The starting design is a 93-residue minibinder that lays its fourth strand alongside a strand of its target, a ferrous iron transporter FeoA-like domain-containing protein.

Target: MPITMIKVGETNIIKRITGNDETRRHLEHLGFVIGGNVTVVNEMAGDLIVNVKDARIALSKSMANRIMV

Starting design: SEEARRLRLLVTLIDEEGRERIKTYDVRFDKSIVKFVRELIEKFSGYGLIIIEIRAAGKSLTVILPRELSVEEKVNKLLKAMEWFVEEVEKAQ

Here is the predicted structure of the unmutated complex.
């Protein structure tokens, strides 16, 4: 399921990232990789704040829906 | 606080061919921030992807502005992220 559906504070393992475009490539460079951990830290005005590889990243819901856990 | 409102922005600009340019800005989060953000986004409206790392007081937040967003959507998203970030940094002090 996409990370938009997981609870704040839960760490999950990334199983898949959808799409094959430049945004996906940059998500991968920011640390969103299959088998990697992602934690939802907060929600901000429709965006998810997530922690990945000790970095905080604000994802739109459309971007967050691409990250399957 | 003064530390939370002094922001450093690391702006990564990515063109259609995937080439990156990086620009750094030091700004204050004050009444002039809306004009600054609008001018920044308009200046780089030709790039397909804009990634902005907002830094203050030893903390950071990275914002992704993909090409699908309009100029106005990018401006609003960045302003909301800055506001949230400054508030979070201030809470931590």
């Amino acid at each position: 399921m996409p990370i938009t559906m997981i609870k704040v504070g839960e760490t999950n393992i990334i199983k898949r990232i959808t799409g094959n475009d430049e945004t996906r490539r940059h998500l991968e460079h920011l640390g969103f990789v299959i088998g990697g951990n992602v934690t939802v830290v907060n929600e901000m005005a429709g965006d998810l704040i997530v922690n990945v590889k000790d970095a905080r990243i604000a994802l739109s819901k459309s971007m967050a829906n691409r990250i399957m856990v | 606080s003064e530390e939370a409102r002094r922001l450093r922005l690391l702006v990564t600009l990515i063109d259609e061919e995937g080439r990156e340019r990086i620009k750094t800005y030091d700004v204050r989060f004050d009444k002039s921030i809306v004009k600054f953000v609008r001018e920044l986004i308009e200046k780089f409206s030709g790039y397909g992807l804009i990634i902005i790392e907002i830094r203050a007081a030893g903390k950071s937040l990275t914002v992704i502005l993909p090409r699908e967003l309009s100029v106005e959507e990018k401006v609003n998203k960045l302003l909301k992220a800055m506001e949230w970030f400054v508030e979070e940094v201030e809470k931590a002090q």

Binder Thr62 forms backbone hydrogen bonds with target Arg56 and Ala58, flanked by the binder's Leu61 and Ile64. To one side, binder Ile14, Leu49 and Ile51 gather around His26 on a target helix. To the other, the binder's second helix meets the target's sheet. All structures and outcomes here are computed, with nothing measured in a lab.

Round 1 makes F44L in the binder's first helix and A57G in a loop, where neither original residue steadily touches the target. How do these edits change binding?

Prediction: They leave it about as it is. The replacements also make no steady contact, and binder Ile51 slips off target His26 at no evident cost. The starting sequence remains the working design.

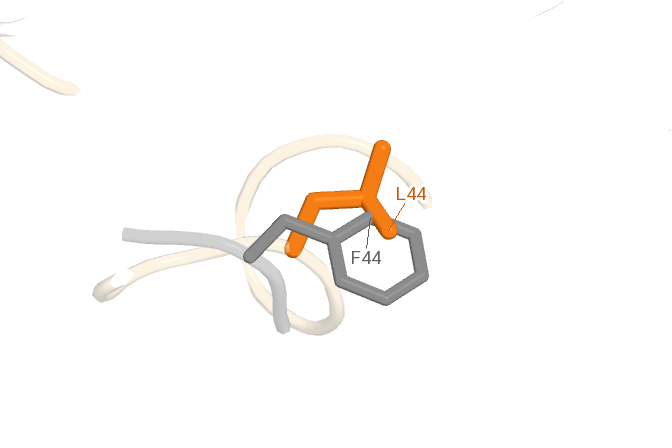
F44L, with the old side chain gray and the new one orange; target residues, blue in other close-ups, are too distant to draw. Throughout, dashed lines are the polar contacts of just the one model drawn; only those that persist from model to model count as bonds in the text.

Round 2 pairs I14L with A81R. Binder Ile14 rests against target His26, while Ala81, on the second helix, grazes target Met44. Does the pair hurt binding?

Prediction: Yes, it hurts, and is dropped. The variant has no reliable placement on the target, so contacts cannot show which edit is responsible.

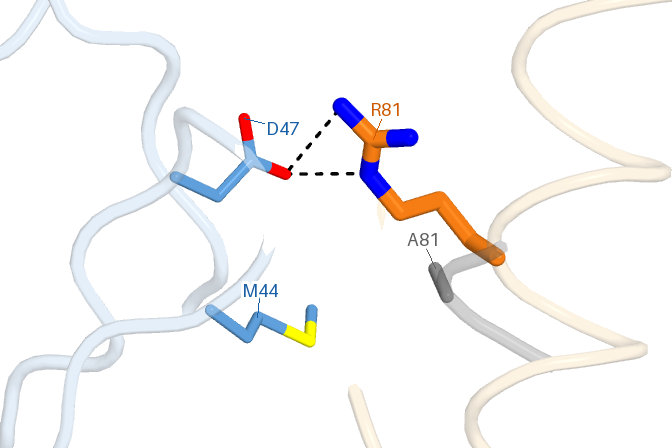
A81R beside target Met44 and Asp47.

Round 3 tries I64W on the fourth strand, where isoleucine nestles against target Leu30 and Met63. Gain, loss, or wash?

Prediction: Loss, so Ile64 stays. No dependable bound structure emerges, but tryptophan may be too bulky for this hydrophobic patch.

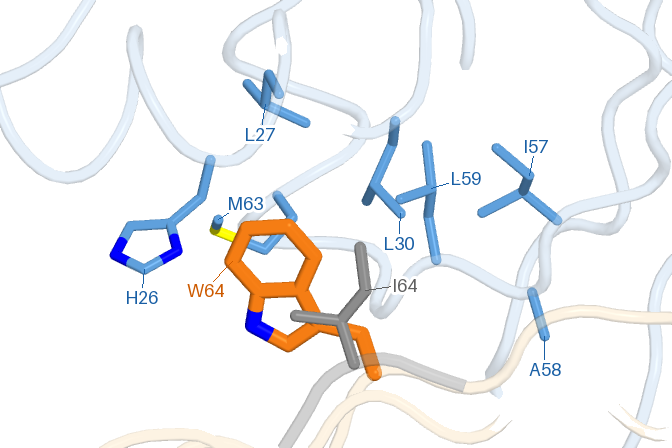
I64W among target residues including Leu27, Leu30, Ile57 and Met63.

Round 4 combines I14Q and R67M. Binder Ile14 touches target His26, and Arg67, in a loop, forms a salt bridge with target Glu22. Can the pair be regarded as beneficial?

Prediction: No, it is inconsequential, and is not kept. Gln14 only brushes target Glu22 and His26, Met67 has no stable partner, and binder Thr62 loses touch with target Ile57. Neither the Ile14 packing nor the salt bridge seems essential.

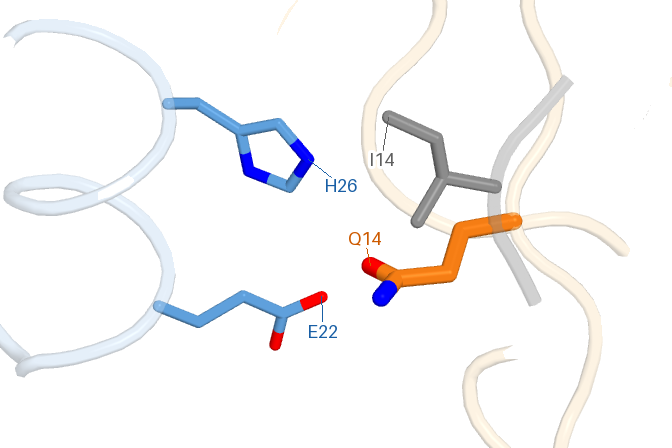
I14Q near target Glu22 and His26.

Round 5 brings I14N and L61W. Binder Ile14 meets target His26, and Leu61 lies against target Ile49, Arg56 and Ile57. Is binding weaker or stronger?

Prediction: Weaker, and both edits are discarded. The binder's placement is uncertain. Tryptophan might crowd the paired strands, though its effect cannot be separated from the asparagine's.

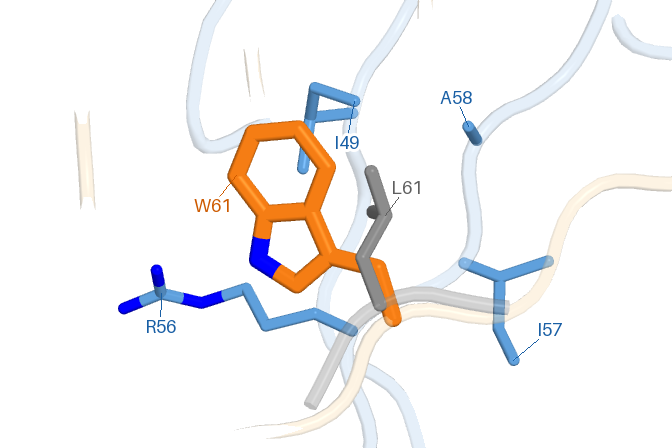
L61W with target Ile49, Arg56, Ile57 and Ala58.

Round 6 makes I64Q, replacing the isoleucine that contacts target Leu30 and Met63. What does this do to binding?

Prediction: It erodes binding, so the edit is set aside. No convincing complex forms in the model; a polar amide probably suits these greasy neighbours poorly.

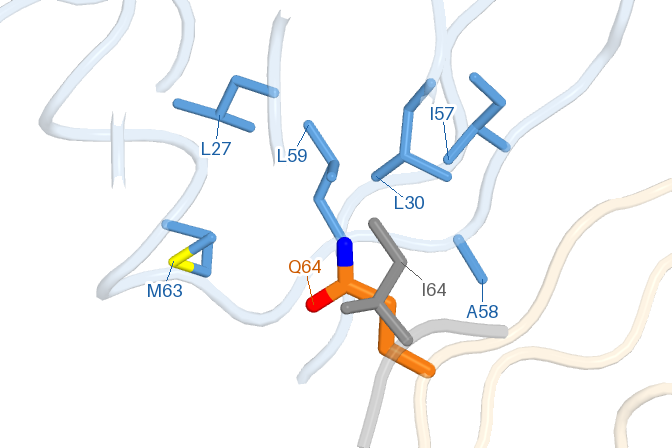
I64Q amid target residues including Leu30, Ile57 and Met63.

Round 7 tries L61G, removing the side chain that meets target Ile49, Arg56 and Ile57. Does this hurt binding?

Prediction: Yes, badly, and Leu61 stays. The bound arrangement is unresolved, but glycine offers no side-chain packing and may also loosen the strand.

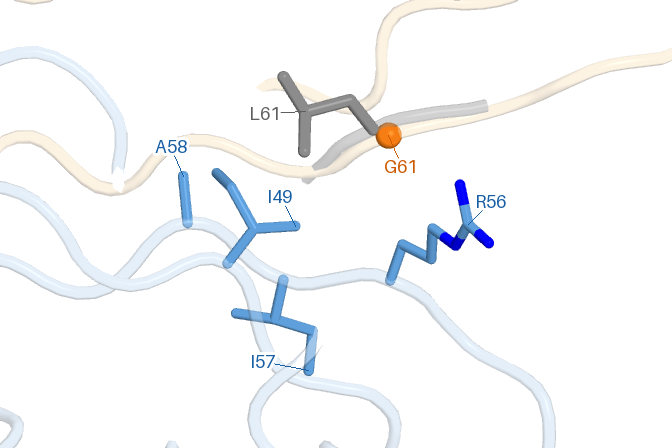
L61G laid onto the earlier design's pose, with target Ile49, Arg56, Ile57 and Ala58.

Round 8 makes W84V on the second helix, where tryptophan covers target Asn42, Met44 and Ile49. Quick check: gain, loss, or wash?

Prediction: Wash, and the working design keeps Trp84. Valine reaches only target Met44, and binder Leu61 parts from target Ile49. The large ring appears dispensable in this setting.

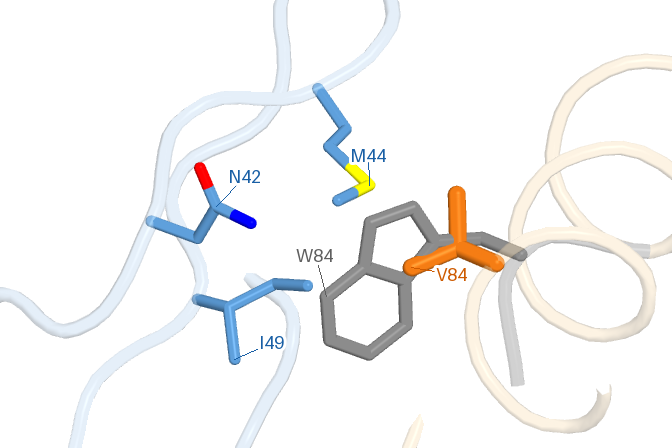
W84V facing target Asn42, Met44 and Ile49.

Round 9 tries L61E, putting an acid where leucine touches target Ile49, Arg56 and Ile57. Is this beneficial for engaging the target?

Prediction: No, it is highly detrimental, and is rejected. No trustworthy pose results. Burying a charge beside two isoleucines likely costs more than any attraction to target Arg56 repays.

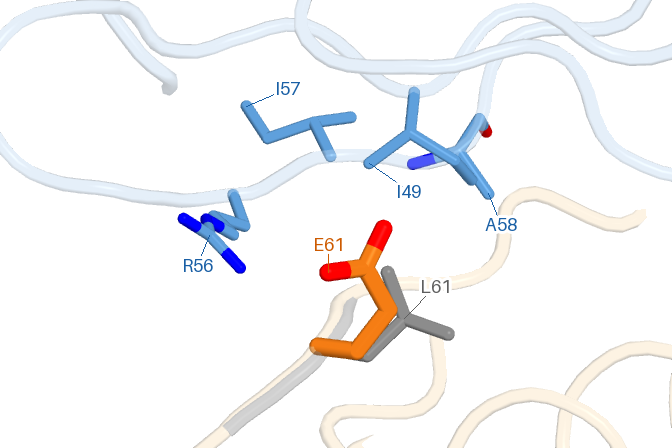
L61E laid onto the earlier design's pose, beside target Ile49, Arg56, Ile57 and Ala58.

Round 10 pairs R67K with K80R. Binder Arg67 makes its salt bridge to target Glu22, while Lys80, on the second helix, skims target Met44 and Ala45. Weaker or stronger?

Prediction: Much stronger, and both edits enter the working design. Lys67 holds no steady contact, and Arg80 lightly touches target Met44, Ala45 and Asp47. Binder Ile64 gains a backbone hydrogen bond to target Ala58, while Leu61 leaves target Ile49. Better strand pairing may contribute, but the edited residues' contacts do not explain so large a gain, and neither edit can be credited alone.

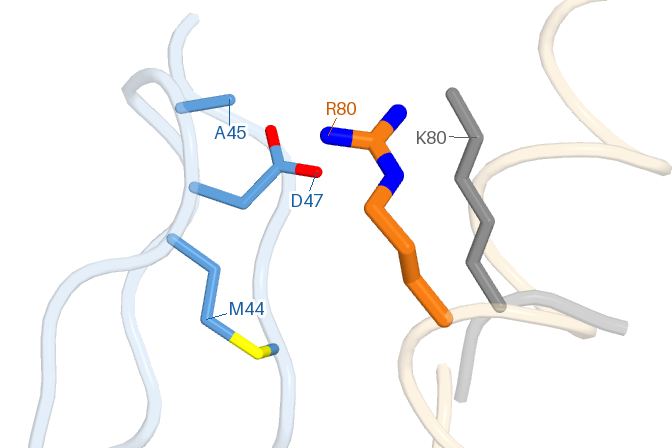
K80R near target Met44, Ala45 and Asp47.

Round 11 makes E20R on the second strand, where glutamate hydrogen-bonds to target His26. How does binding respond?

Prediction: It declines, so Glu20 is retained. Arginine finds no lasting partner on the target, which suggests the lost hydrogen bond is useful.

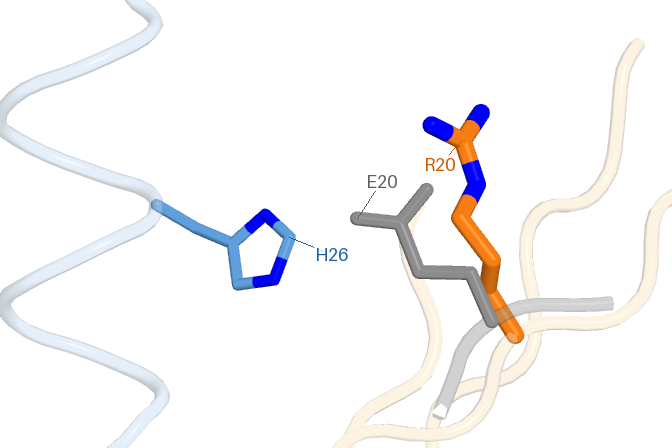
E20R with target His26.

Round 12 combines I64L and R80I. Binder Ile64 now touches target Leu30, Ile57 and Met63 and bonds to the backbone of target Ala58; Arg80 brushes target Met44, Ala45 and Asp47. Do these edits hurt binding?

Prediction: Yes, and neither is kept. Leu64 contacts target Leu27, Leu30 and Met63, giving up Ile57 and the Ala58 bond. Ile80 settles against target Met44 and Ala45. Binder Gly18 gains a backbone hydrogen bond to target Arg25, and Trp84 loses target Asn42. Reduced strand pairing is a plausible cause, although either edit could be responsible.

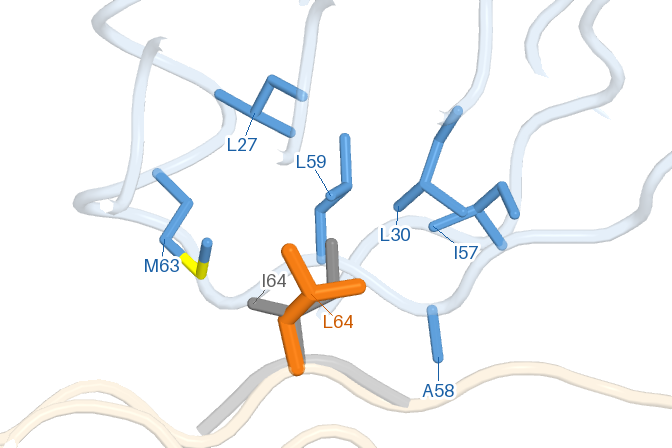
I64L among target residues including Leu27, Leu30, Ala58 and Met63.

Round 13 tries L49V on the third strand, where leucine leans on target His26. Is it a gain, a loss, or a wash?

Prediction: A large loss, so Leu49 stays. Valine touches target Glu22 and His26, but binder Ile51 loses that histidine. The shorter, branched side chain may disturb local packing. Since the same Ile51 contact vanishes harmlessly in round 1, contacts leave the size of the drop unexplained.

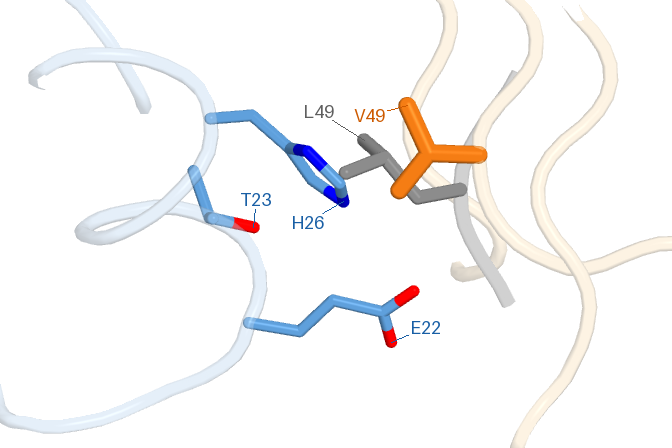
L49V beside target Glu22, Thr23 and His26.

Round 14 makes R80W, where arginine has only glancing contact with target Met44, Ala45 and Asp47. Can this edit be considered beneficial?

Prediction: Yes, and it joins the working design. Trp80 presses against target Met44, Asp47 and Ile49. Binder Ile64 adds target Leu59, and Trp84 trades target Met44 for Val41. The broad ring probably covers sheet surface that the flexible arginine leaves exposed.

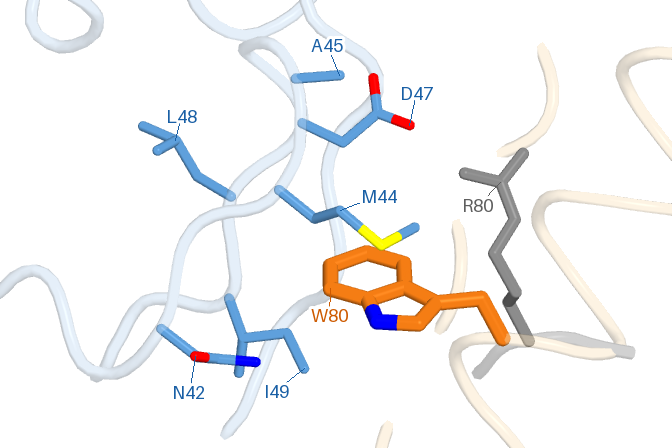
R80W with target residues including Met44, Asp47 and Ile49.

Round 15 tries K77L on the second helix. The lysine lies against target Asp47 and Ser60, forming a salt bridge with the aspartate. Does the binder hold more weakly or more strongly?

Prediction: More strongly, and the edit is carried forward. Leu77 contacts target Asp47, Leu59 and Ser60. Binder Leu49 gains target Glu22 and Thr23, and Trp80 gains target Asn42, while binder Ile64 leaves target Leu30 and Met63, and binder Pro66 also leaves that methionine. Hydrophobic packing and a shifted fit seem to outweigh the salt bridge.

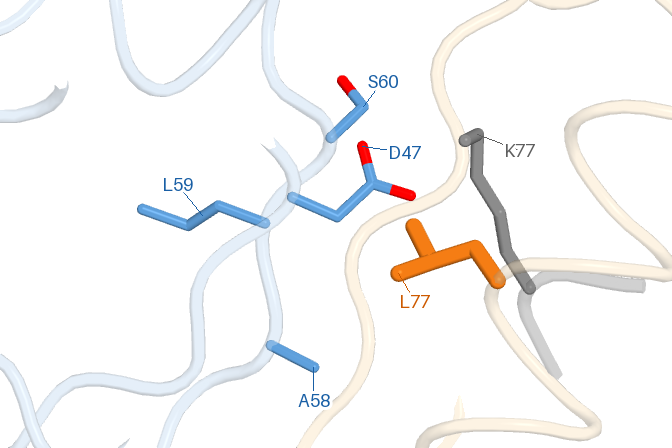
K77L near target Asp47, Ala58, Leu59 and Ser60.

Round 16 pairs L61N with L69F. Binder Leu61 touches target Arg56 and Ile57, and Leu69, in a loop, touches target Ser60. How does the pair change binding?

Prediction: It erodes binding sharply and is discarded. Asn61 retains only target Arg56, while Phe69 still meets target Ser60. Binder Ile64 and Pro66 recover the contacts lost in round 15, but Leu49 loses target Glu22 and Trp80 loses target Asn42. Earlier results at position 61 make the asparagine the likelier cause, though it is not tested alone.

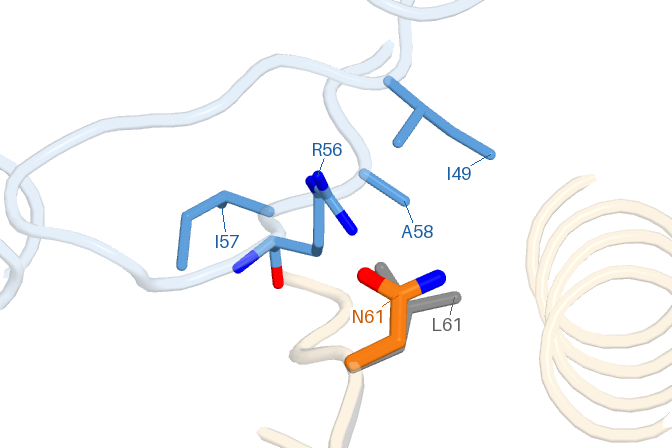
L61N with target Ile49, Arg56, Ile57 and Ala58.

The best design overall comes from round 15. It carries R67K, K77L and K80W relative to the start, and is predicted to bind far better, with a confidently modelled interface.

Final design: SEEARRLRLLVTLIDEEGRERIKTYDVRFDKSIVKFVRELIEKFSGYGLIIIEIRAAGKSLTVILPKELSVEEKVNLLLWAMEWFVEEVEKAQ

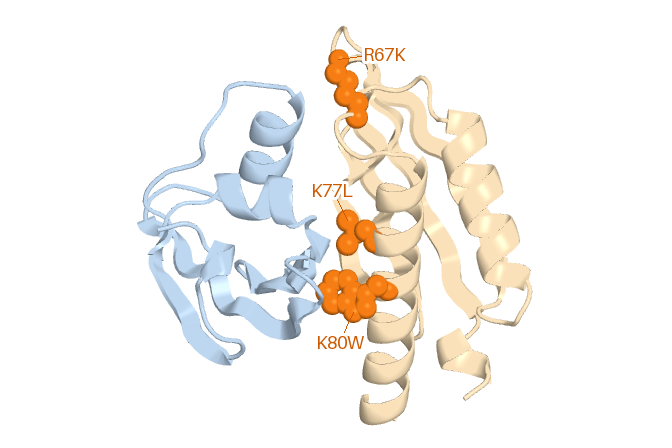
The final complex, with the target pale blue, the binder pale orange and side chains that differ from the start as orange spheres.

The predictions favor a binder whose fourth strand pairs with target Arg56 and Ala58 through the backbones of positions 62 and 64. On that strand they prefer medium-sized hydrophobic side chains, leucine at 61 and isoleucine at 64. On the second helix they favor leucine at 77, reaching target Leu59, and tryptophan at 80, spread over the target's sheet. Around target His26, they favor keeping binder Leu49 for packing and Glu20 for hydrogen bonding. Binder positions 67 and 84 appear more forgiving, and neither starting salt bridge seems necessary. The predictions argue against glycine or an acid at 61, and probably asparagine or tryptophan there too, as well as a bulky ring or polar amide at 64, valine at 49 and arginine at 20.